User: My starting design is a nanobody against a Rop-like protein from Rhizobium.
Target: MSHLENLKGKRHIFQFYVGKAEVRAAKATEDRDFELADLLGSLSSIIREEIQELNDEIADWEYEEAN
Nanobody: QVQLQESGGGLVQAGGSLRLSCAASGITSNNYSLAWYRQTPGKQRERIAIIFSNGATLYVDSVKGRFTISRDDAKNTMYLQMNSLIPEDTAVYYCNLRERYSSGSETFWGRGTQVTVSS

A model of the two together, with the target as the first chain:
């Protein structure tokens, strides 16, 4: 598996988990479980930062392969 | 071990200019890219400019025409010339280095330098 395929796979996994975290944070908010909602929101924020860094790395790797 | 140190940050009035430097040591490959990121409190760190080992550059739209990234490989130093600064450019600026190997890459960060643009 190429490095690019590994990066894209990692991004896909993080996109999946950030989606689940945000859905569950919304449910926690509806249930007035604000401690859980805050925890899941913080986790979502951390994962979104990692996704952005992966996006940058993937785009750079693709550019270098084409050039 | 690659180490990065930023310098050149400070306070500047709107419309002014600053030049940031990033000195790198411990580089083991000649195939690496250099980038500038910036971060404001409460927001995600964003990449604003990159320069590749072949000299090609990319910028985000918000800085195009105002900022210029460059590198001096003899000194292992990257620069960011920032012109026509606006208060929205206020942030901590980080240098970033990514070494590319045949089977992967490794990424290094500097500690950051504060840039403050007053109106």
């Amino acid at each position: 598996m190429s490095h690019l395929e590994n990066l894209k796979g990692k991004r896909h996994i993080f996109q999946f988990y950030v989606g689940k975290a945000e859905v569950r944070a919304a449910k926690a908010t509806e249930d007035r479980d604000f401690e859980l909602a805050d925890l899941l929101g913080s986790l979502s924020s951390i994962i979104r930062e990692e996704i952005q860094e992966l996006n940058d790395e993937i785009a750079d790797w693709e550019y270098e392969e084409a050039n | 071990q690659v180490q990065l140190q930023e310098s050149g940050g400070g306070l500047v009035q709107a419309g002014g200019s600053l030049r940031l430097s990033c000195a790198a040591s411990g580089i083991t490959s000649n195939n690496y890219s250099l980038a500038w990121y910036r971060q404001t409190p409460g927001k995600q760190r964003e990449r604003i400019a990159i320069i590749f080992s072949n000299g090609a550059t990319l910028y985000v739209d918000s800085v195009k025409g105002r900022f210029t990234i460059s590198r001096d490989d003899a000194k292992n130093t990257m620069y960011l010339q920032m012109n026509s600064l606006i208060p929205e450019d206020t942030a901590v600026y980080y240098c970033n280095l990514r070494e590319r190997y045949s089977s992967g890459s490794e990424t290094f960060w500097g500690r950051g330098t504060q840039v403050t643009v007053s109106s």
How does it sit?

Advisor: The structures and outcomes here are all computed, and none is measured. Numbering runs sequentially along each chain rather than by an antibody scheme.

The nanobody lies along an acidic, helical face of the target. In its framework, Q44 meets target R48 and E49, and Y37 hydrogen-bonds to target D56. Its R45 and R47 form salt bridges with target E53 and D60 respectively, while its W109 rests on target E53.

In CDR2, F52 and A56 gather around target Y63. In CDR3, R98 and R100 pair with target D60 and E64 respectively, and S105 hydrogen-bonds to target H3 and E57.

User: Each substitution goes into the nanobody, on the running best. What does Y to I at position 101 do?

Advisor: Y101, in CDR3, only grazes target W61. The mutant comes out behind in the prediction and has no reliable placement on the target. So faint a contact does little to explain this, though the tyrosine may support the loop's shape.

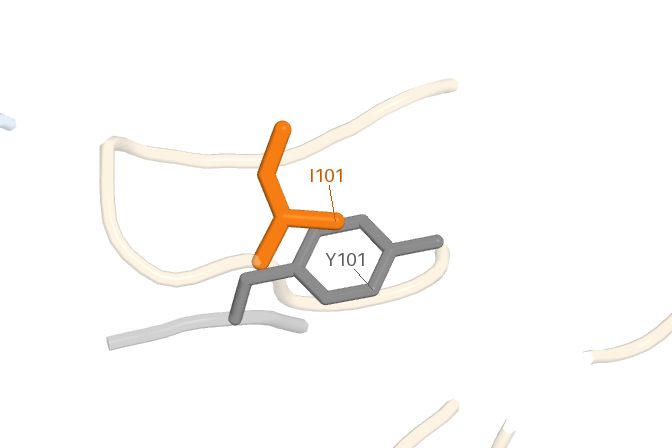
Y to I at position 101, with the old side chain gray and the new one orange; target residues, blue in these close-ups, are too distant to appear here. Each close-up shows one of several predicted models, with close polar atoms joined by dashes; the description keeps to bonds found in a majority of the models.

User: What about F to Y at position 52, with R to Y at positions 98 and 100?

Advisor: F52 lies against target D60, Y63 and E64. R98 runs along target E57 and pairs with D60, while R100 rests on target W61 and pairs with E64. Predicted affinity falls, and no dependable complex emerges. Removing positive charges from an acidic interface could be responsible, but no single substitution can be blamed.

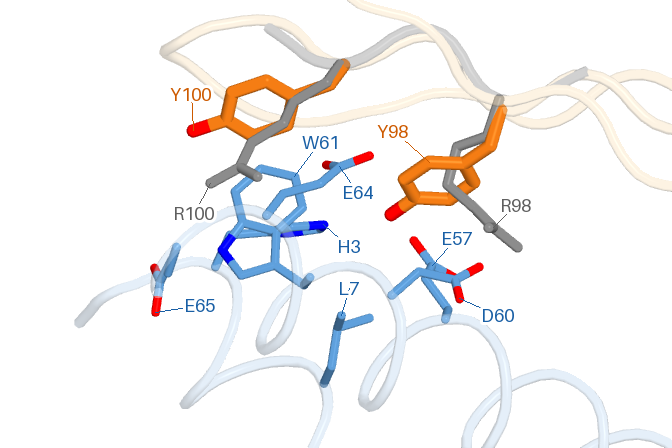
R to Y at positions 98 and 100, overlaid on the earlier pose near target E57, D60, W61 and E64.

User: And N to Q at position 54, A to V at 56 and R to G at 100?

Advisor: In CDR2, N54 has no lasting contact and A56 touches target Y63. R100 spans target W61 and E64. This combination is inferior by the score, and its position on the target is uncertain. Glycine removes a whole contacting side chain, although the CDR2 substitutions may also contribute.

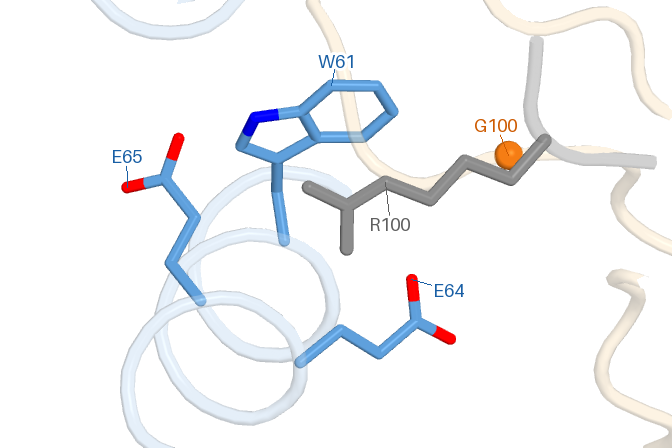
R to G at position 100, overlaid on the earlier pose beside target W61, E64 and E65.

User: How does R to M at position 100 fare alone?

Advisor: The arginine offers both packing against target W61 and a salt bridge to E64. The substitution is expected to reduce affinity, and the binder finds no convincing pose. Methionine is long and flexible but uncharged, so it may give up the salt bridge without packing well enough to compensate.

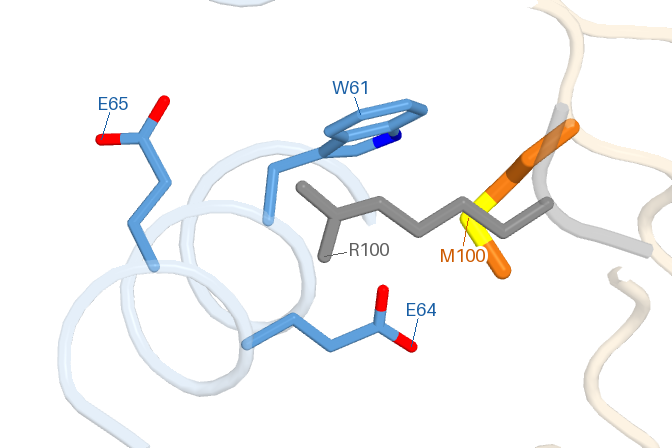
R to M at position 100, with target W61, E64 and E65.

User: Suppose I combine S to V at position 33, Y to R at 101 and G to V at 104?

Advisor: All are at the fringe. S33 in CDR1 brushes target E64, while Y101 and G104 skim target W61, the glycine also nearing H3. The set is predicted to be damaging, with no trustworthy arrangement of the chains. Branched valines might crowd the loops, but the contacts do not single out a cause.

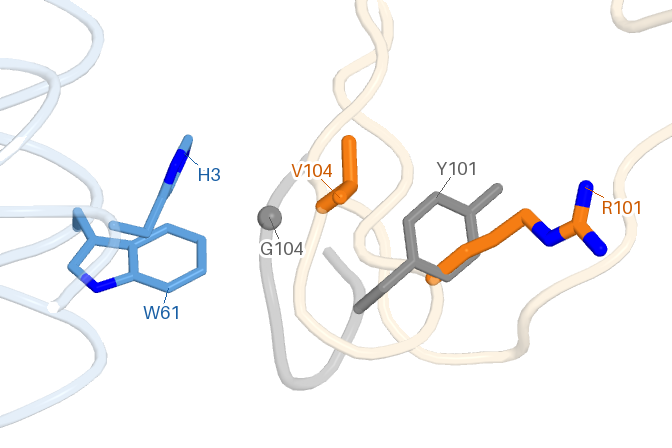
G to V at position 104 and Y to R at 101, overlaid on the earlier pose near target H3 and W61.

User: What about R to Y at position 100 by itself?

Advisor: This again replaces the arginine lying across target W61 and E64. The mutant comes out behind in the prediction, without a settled binding mode. In this background, tyrosine apparently does not make up for the lost charge pair.

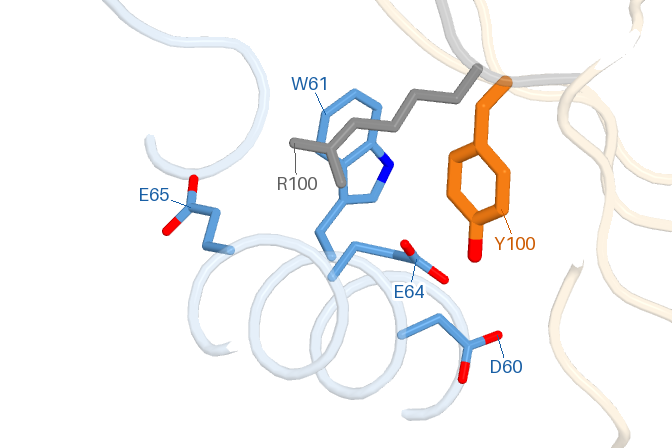
R to Y at position 100, with target D60, W61, E64 and E65.

User: And R to G at position 100 alone?

Advisor: That strips away the side chain serving target W61 and E64. Predicted affinity falls, and the placement is again unreliable. Lost contacts and a looser CDR3 are plausible causes, and the setback needs no accompanying CDR2 substitutions.

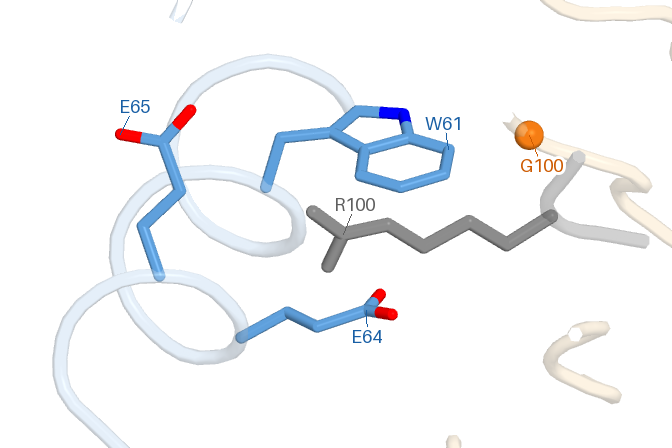
R to G at position 100, with target W61, E64 and E65.

User: What does S to I at position 33 do?

Advisor: The small, polar S33 is only just in reach of target E64. Isoleucine is inferior by the score and yields no credible pose. A bulky hydrophobic group may fit poorly beside the target's carboxylates, which would also be consistent with the valine-containing mutant.

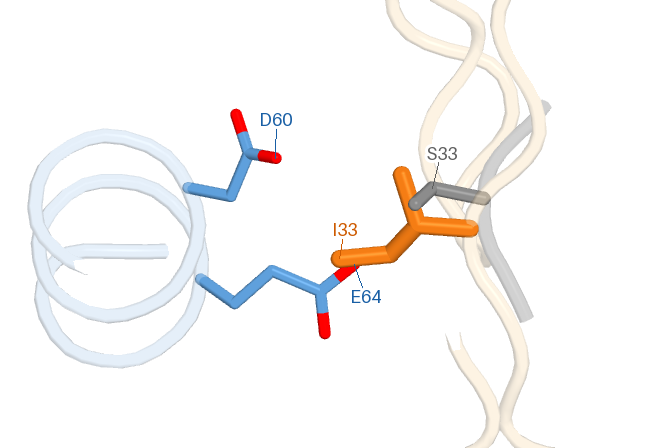
S to I at position 33, with target D60 and E64.

User: How about F to M at position 52, Y to D at 101 and G to V at 104?

Advisor: F52 covers target D60, Y63 and E64, whereas Y101 and G104 sit at the margin near target W61. Together the substitutions are expected to reduce affinity, and the complex is poorly defined. Losing the ring at 52 or adding negative charge near an acidic surface could matter, but the effects cannot be separated.

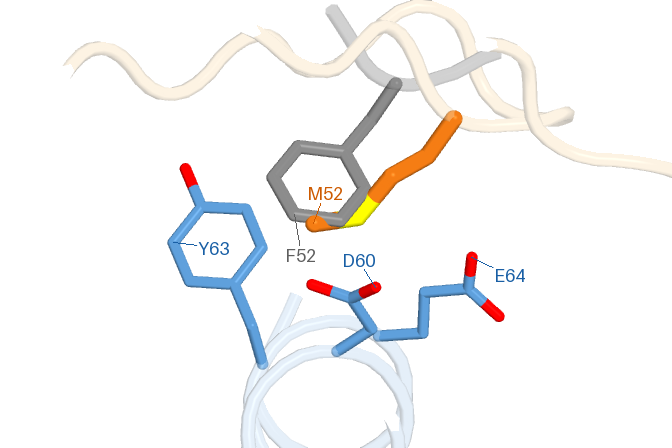
F to M at position 52, with target D60, Y63 and E64.

User: And N to M at position 54?

Advisor: N54 holds no persistent contact with the target. Even so, the substitution is predicted to be damaging, leaving the pose in doubt. The contacts do not explain it; perhaps this CDR2 turn prefers a short, polar residue.

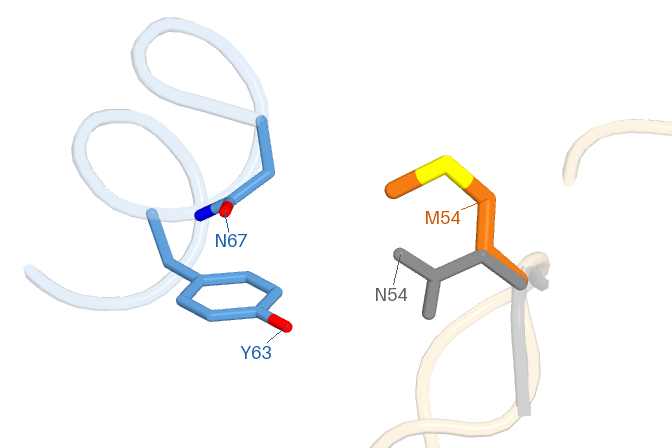
N to M at position 54, overlaid on the earlier pose near target Y63 and N67.

User: What happens with F to H at position 52?

Advisor: The phenyl ring presses against target D60, Y63 and E64. This mutant comes out ahead in the prediction and becomes the running best. H52 still packs against target D60 and Y63, and now hydrogen-bonds to E64. Elsewhere, binder R98 gains a salt bridge to target E57, and binder Q44 loses its hydrogen bond to the target R48 backbone. A ring that can also donate a hydrogen bond probably suits this partly aromatic, partly acidic patch.

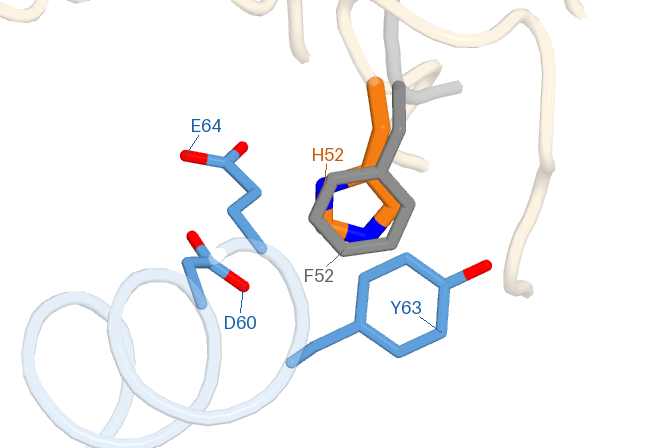
F to H at position 52, with target D60, Y63 and E64.

User: Then H to M at position 52?

Advisor: H52 supplies that packing on target D60 and Y63 and the bond to E64. Predicted affinity falls sharply, so histidine stays. No firm pose remains, plausibly because methionine has neither a flat ring nor a side-chain hydrogen-bond donor.

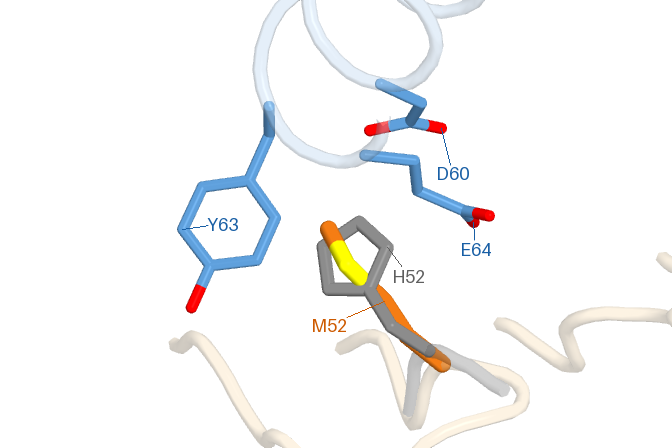
H to M at position 52, with target D60, Y63 and E64.

User: What about N to K at position 31, N to D at 54 and S to D at 103?

Advisor: N31 in CDR1 has no stable partner. N54 now brushes target Y63 and N67, and S103 in CDR3 grazes target H3. The combination is expected to enhance affinity, and all three substitutions carry forward.

K31 forms a salt bridge with target E64, D54 packs against and hydrogen-bonds to target Y63, and D103 remains peripheral. Binder S53 gains a hydrogen bond to target E64, and binder S105 settles against target W61. Lost are the binder's H52 bond to target E64, its A56 contact with Y63 and its R98 salt bridge to E57. The new pairings at 31 and 54 look helpful, but neither is tested alone.

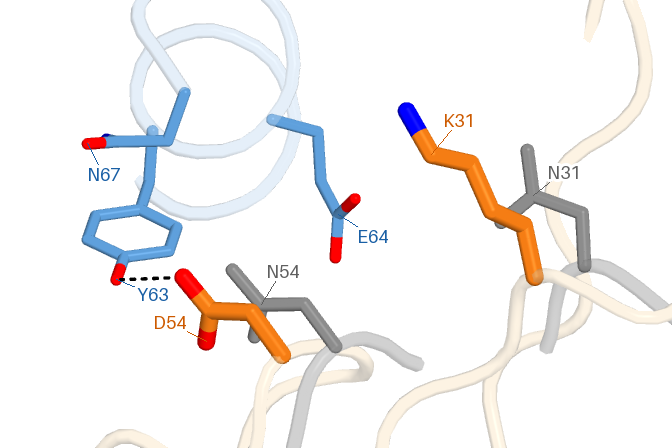
N to D at position 54 and N to K at 31, with target Y63, E64 and N67.

User: And R to F at position 100?

Advisor: In the running best, R100 lies against target W61, E64 and E65, hydrogen-bonds to the W61 backbone and pairs with E65. Predicted affinity rises by a large margin, making this the new running best. F100 packs against target D60, W61 and E64, and binder K31 adds a hydrogen bond to the target E64 backbone.

With K31 supplying charge at target E64, position 100 may be free to specialize in aromatic packing. The earlier methionine, glycine and tyrosine mutants all lack K31. Tyrosine's different outcome could therefore reflect the background, its hydroxyl or both.

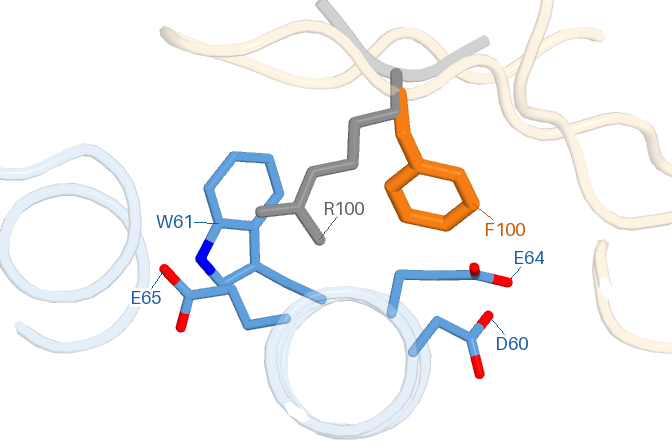
R to F at position 100, with target D60, W61, E64 and E65.

User: What does R to P at position 98 do?

Advisor: R98 lies along target E57 and forms a salt bridge with D60. The mutant is far inferior by the score and is not kept. It has no reliable pose, probably because proline both removes the charge and constrains the backbone at the base of CDR3.

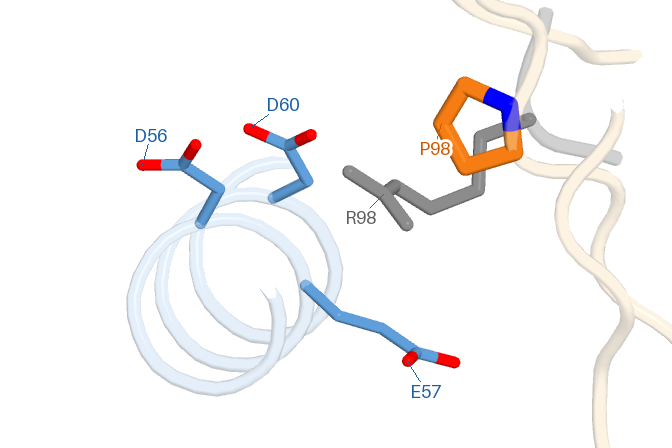
R to P at position 98, overlaid on the earlier pose near target D56, E57 and D60.

User: How about F to L at position 100?

Advisor: F100 contacts target D60, W61 and E64. Leucine comes out behind in the prediction, so phenylalanine stays. L100 still touches target W61 and E64 but no longer reaches D60. Binder H52 picks up packing on target D60, while binder W109 loses its contact with target E53. The smaller, branched side chain seems to fill the site less well than a flat ring.

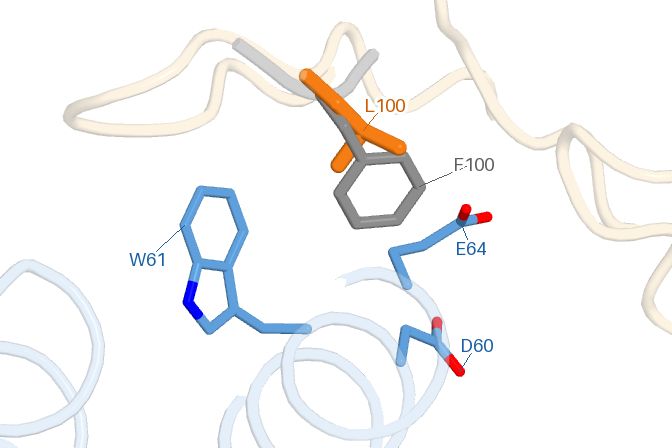
F to L at position 100, with target D60, W61 and E64.

User: And G to T at position 104?

Advisor: G104 makes only glancing contact with target H3 and W61. The substitution is predicted to be tolerated, scoring about the same, and the running best keeps glycine. T104 is just as peripheral, which may explain the indifference. Binder R98 regains its salt bridge to target E57 without an evident benefit.

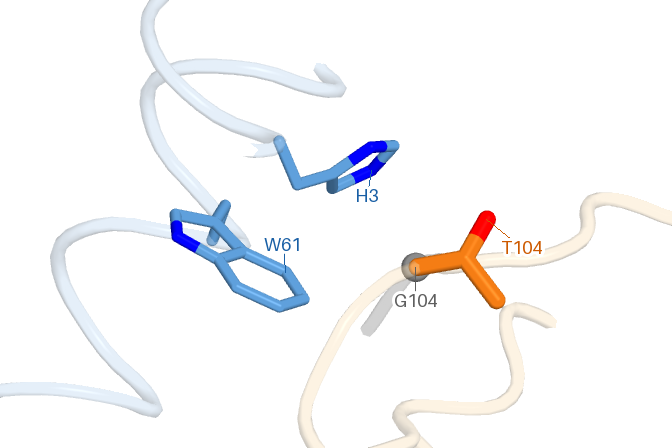
G to T at position 104, with target H3 and W61.

User: Which design is best overall, and what does this target want?

Advisor: The best carries K31, H52, D54, F100 and D103. It comes out far ahead of the start in the prediction, with a confidently modelled interface.

Its sequence: QVQLQESGGGLVQAGGSLRLSCAASGITSNKYSLAWYRQTPGKQRERIAIIHSDGATLYVDSVKGRFTISRDDAKNTMYLQMNSLIPEDTAVYYCNLREFYSDGSETFWGRGTQVTVSS

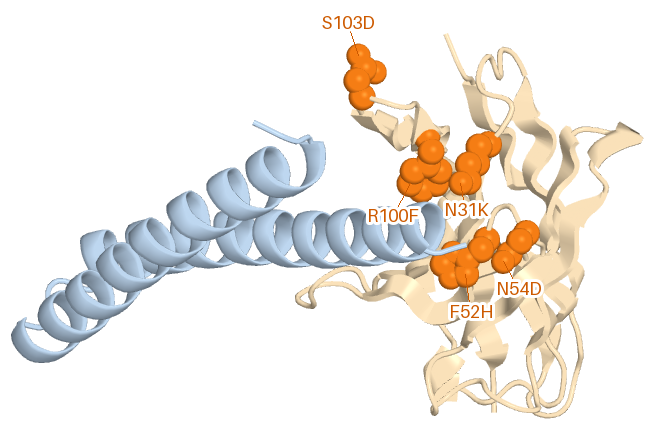
The final complex, with the target pale blue, the binder pale orange and the side chains that differ from the start as orange spheres.

The predictions favor a binder that meets the acidic helix with positive and polar groups and covers its aromatic residues with rings. Binder R45 pairs with target E53, R47 and R98 with target D60, and K31 with target E64. Binder Y37, S53 and S105 add hydrogen bonds to target D56, E64, and H3 and E57 respectively, while Q44 and W109 extend the framework's packing. Of these, only positions 31 and 98 are varied, so the others' importance is inferred from contacts.

Against target W61, the predictions favor phenylalanine at binder position 100, at least with K31 present. Beside target Y63, they favor histidine at 52, with a short hydrogen-bonding residue such as aspartate at 54. They disfavor proline at 98, methionine at 52 or 54, isoleucine at 33 or 101, and leucine in place of F100. In the starting background, replacing R100 with methionine, tyrosine or glycine is also predicted to be damaging.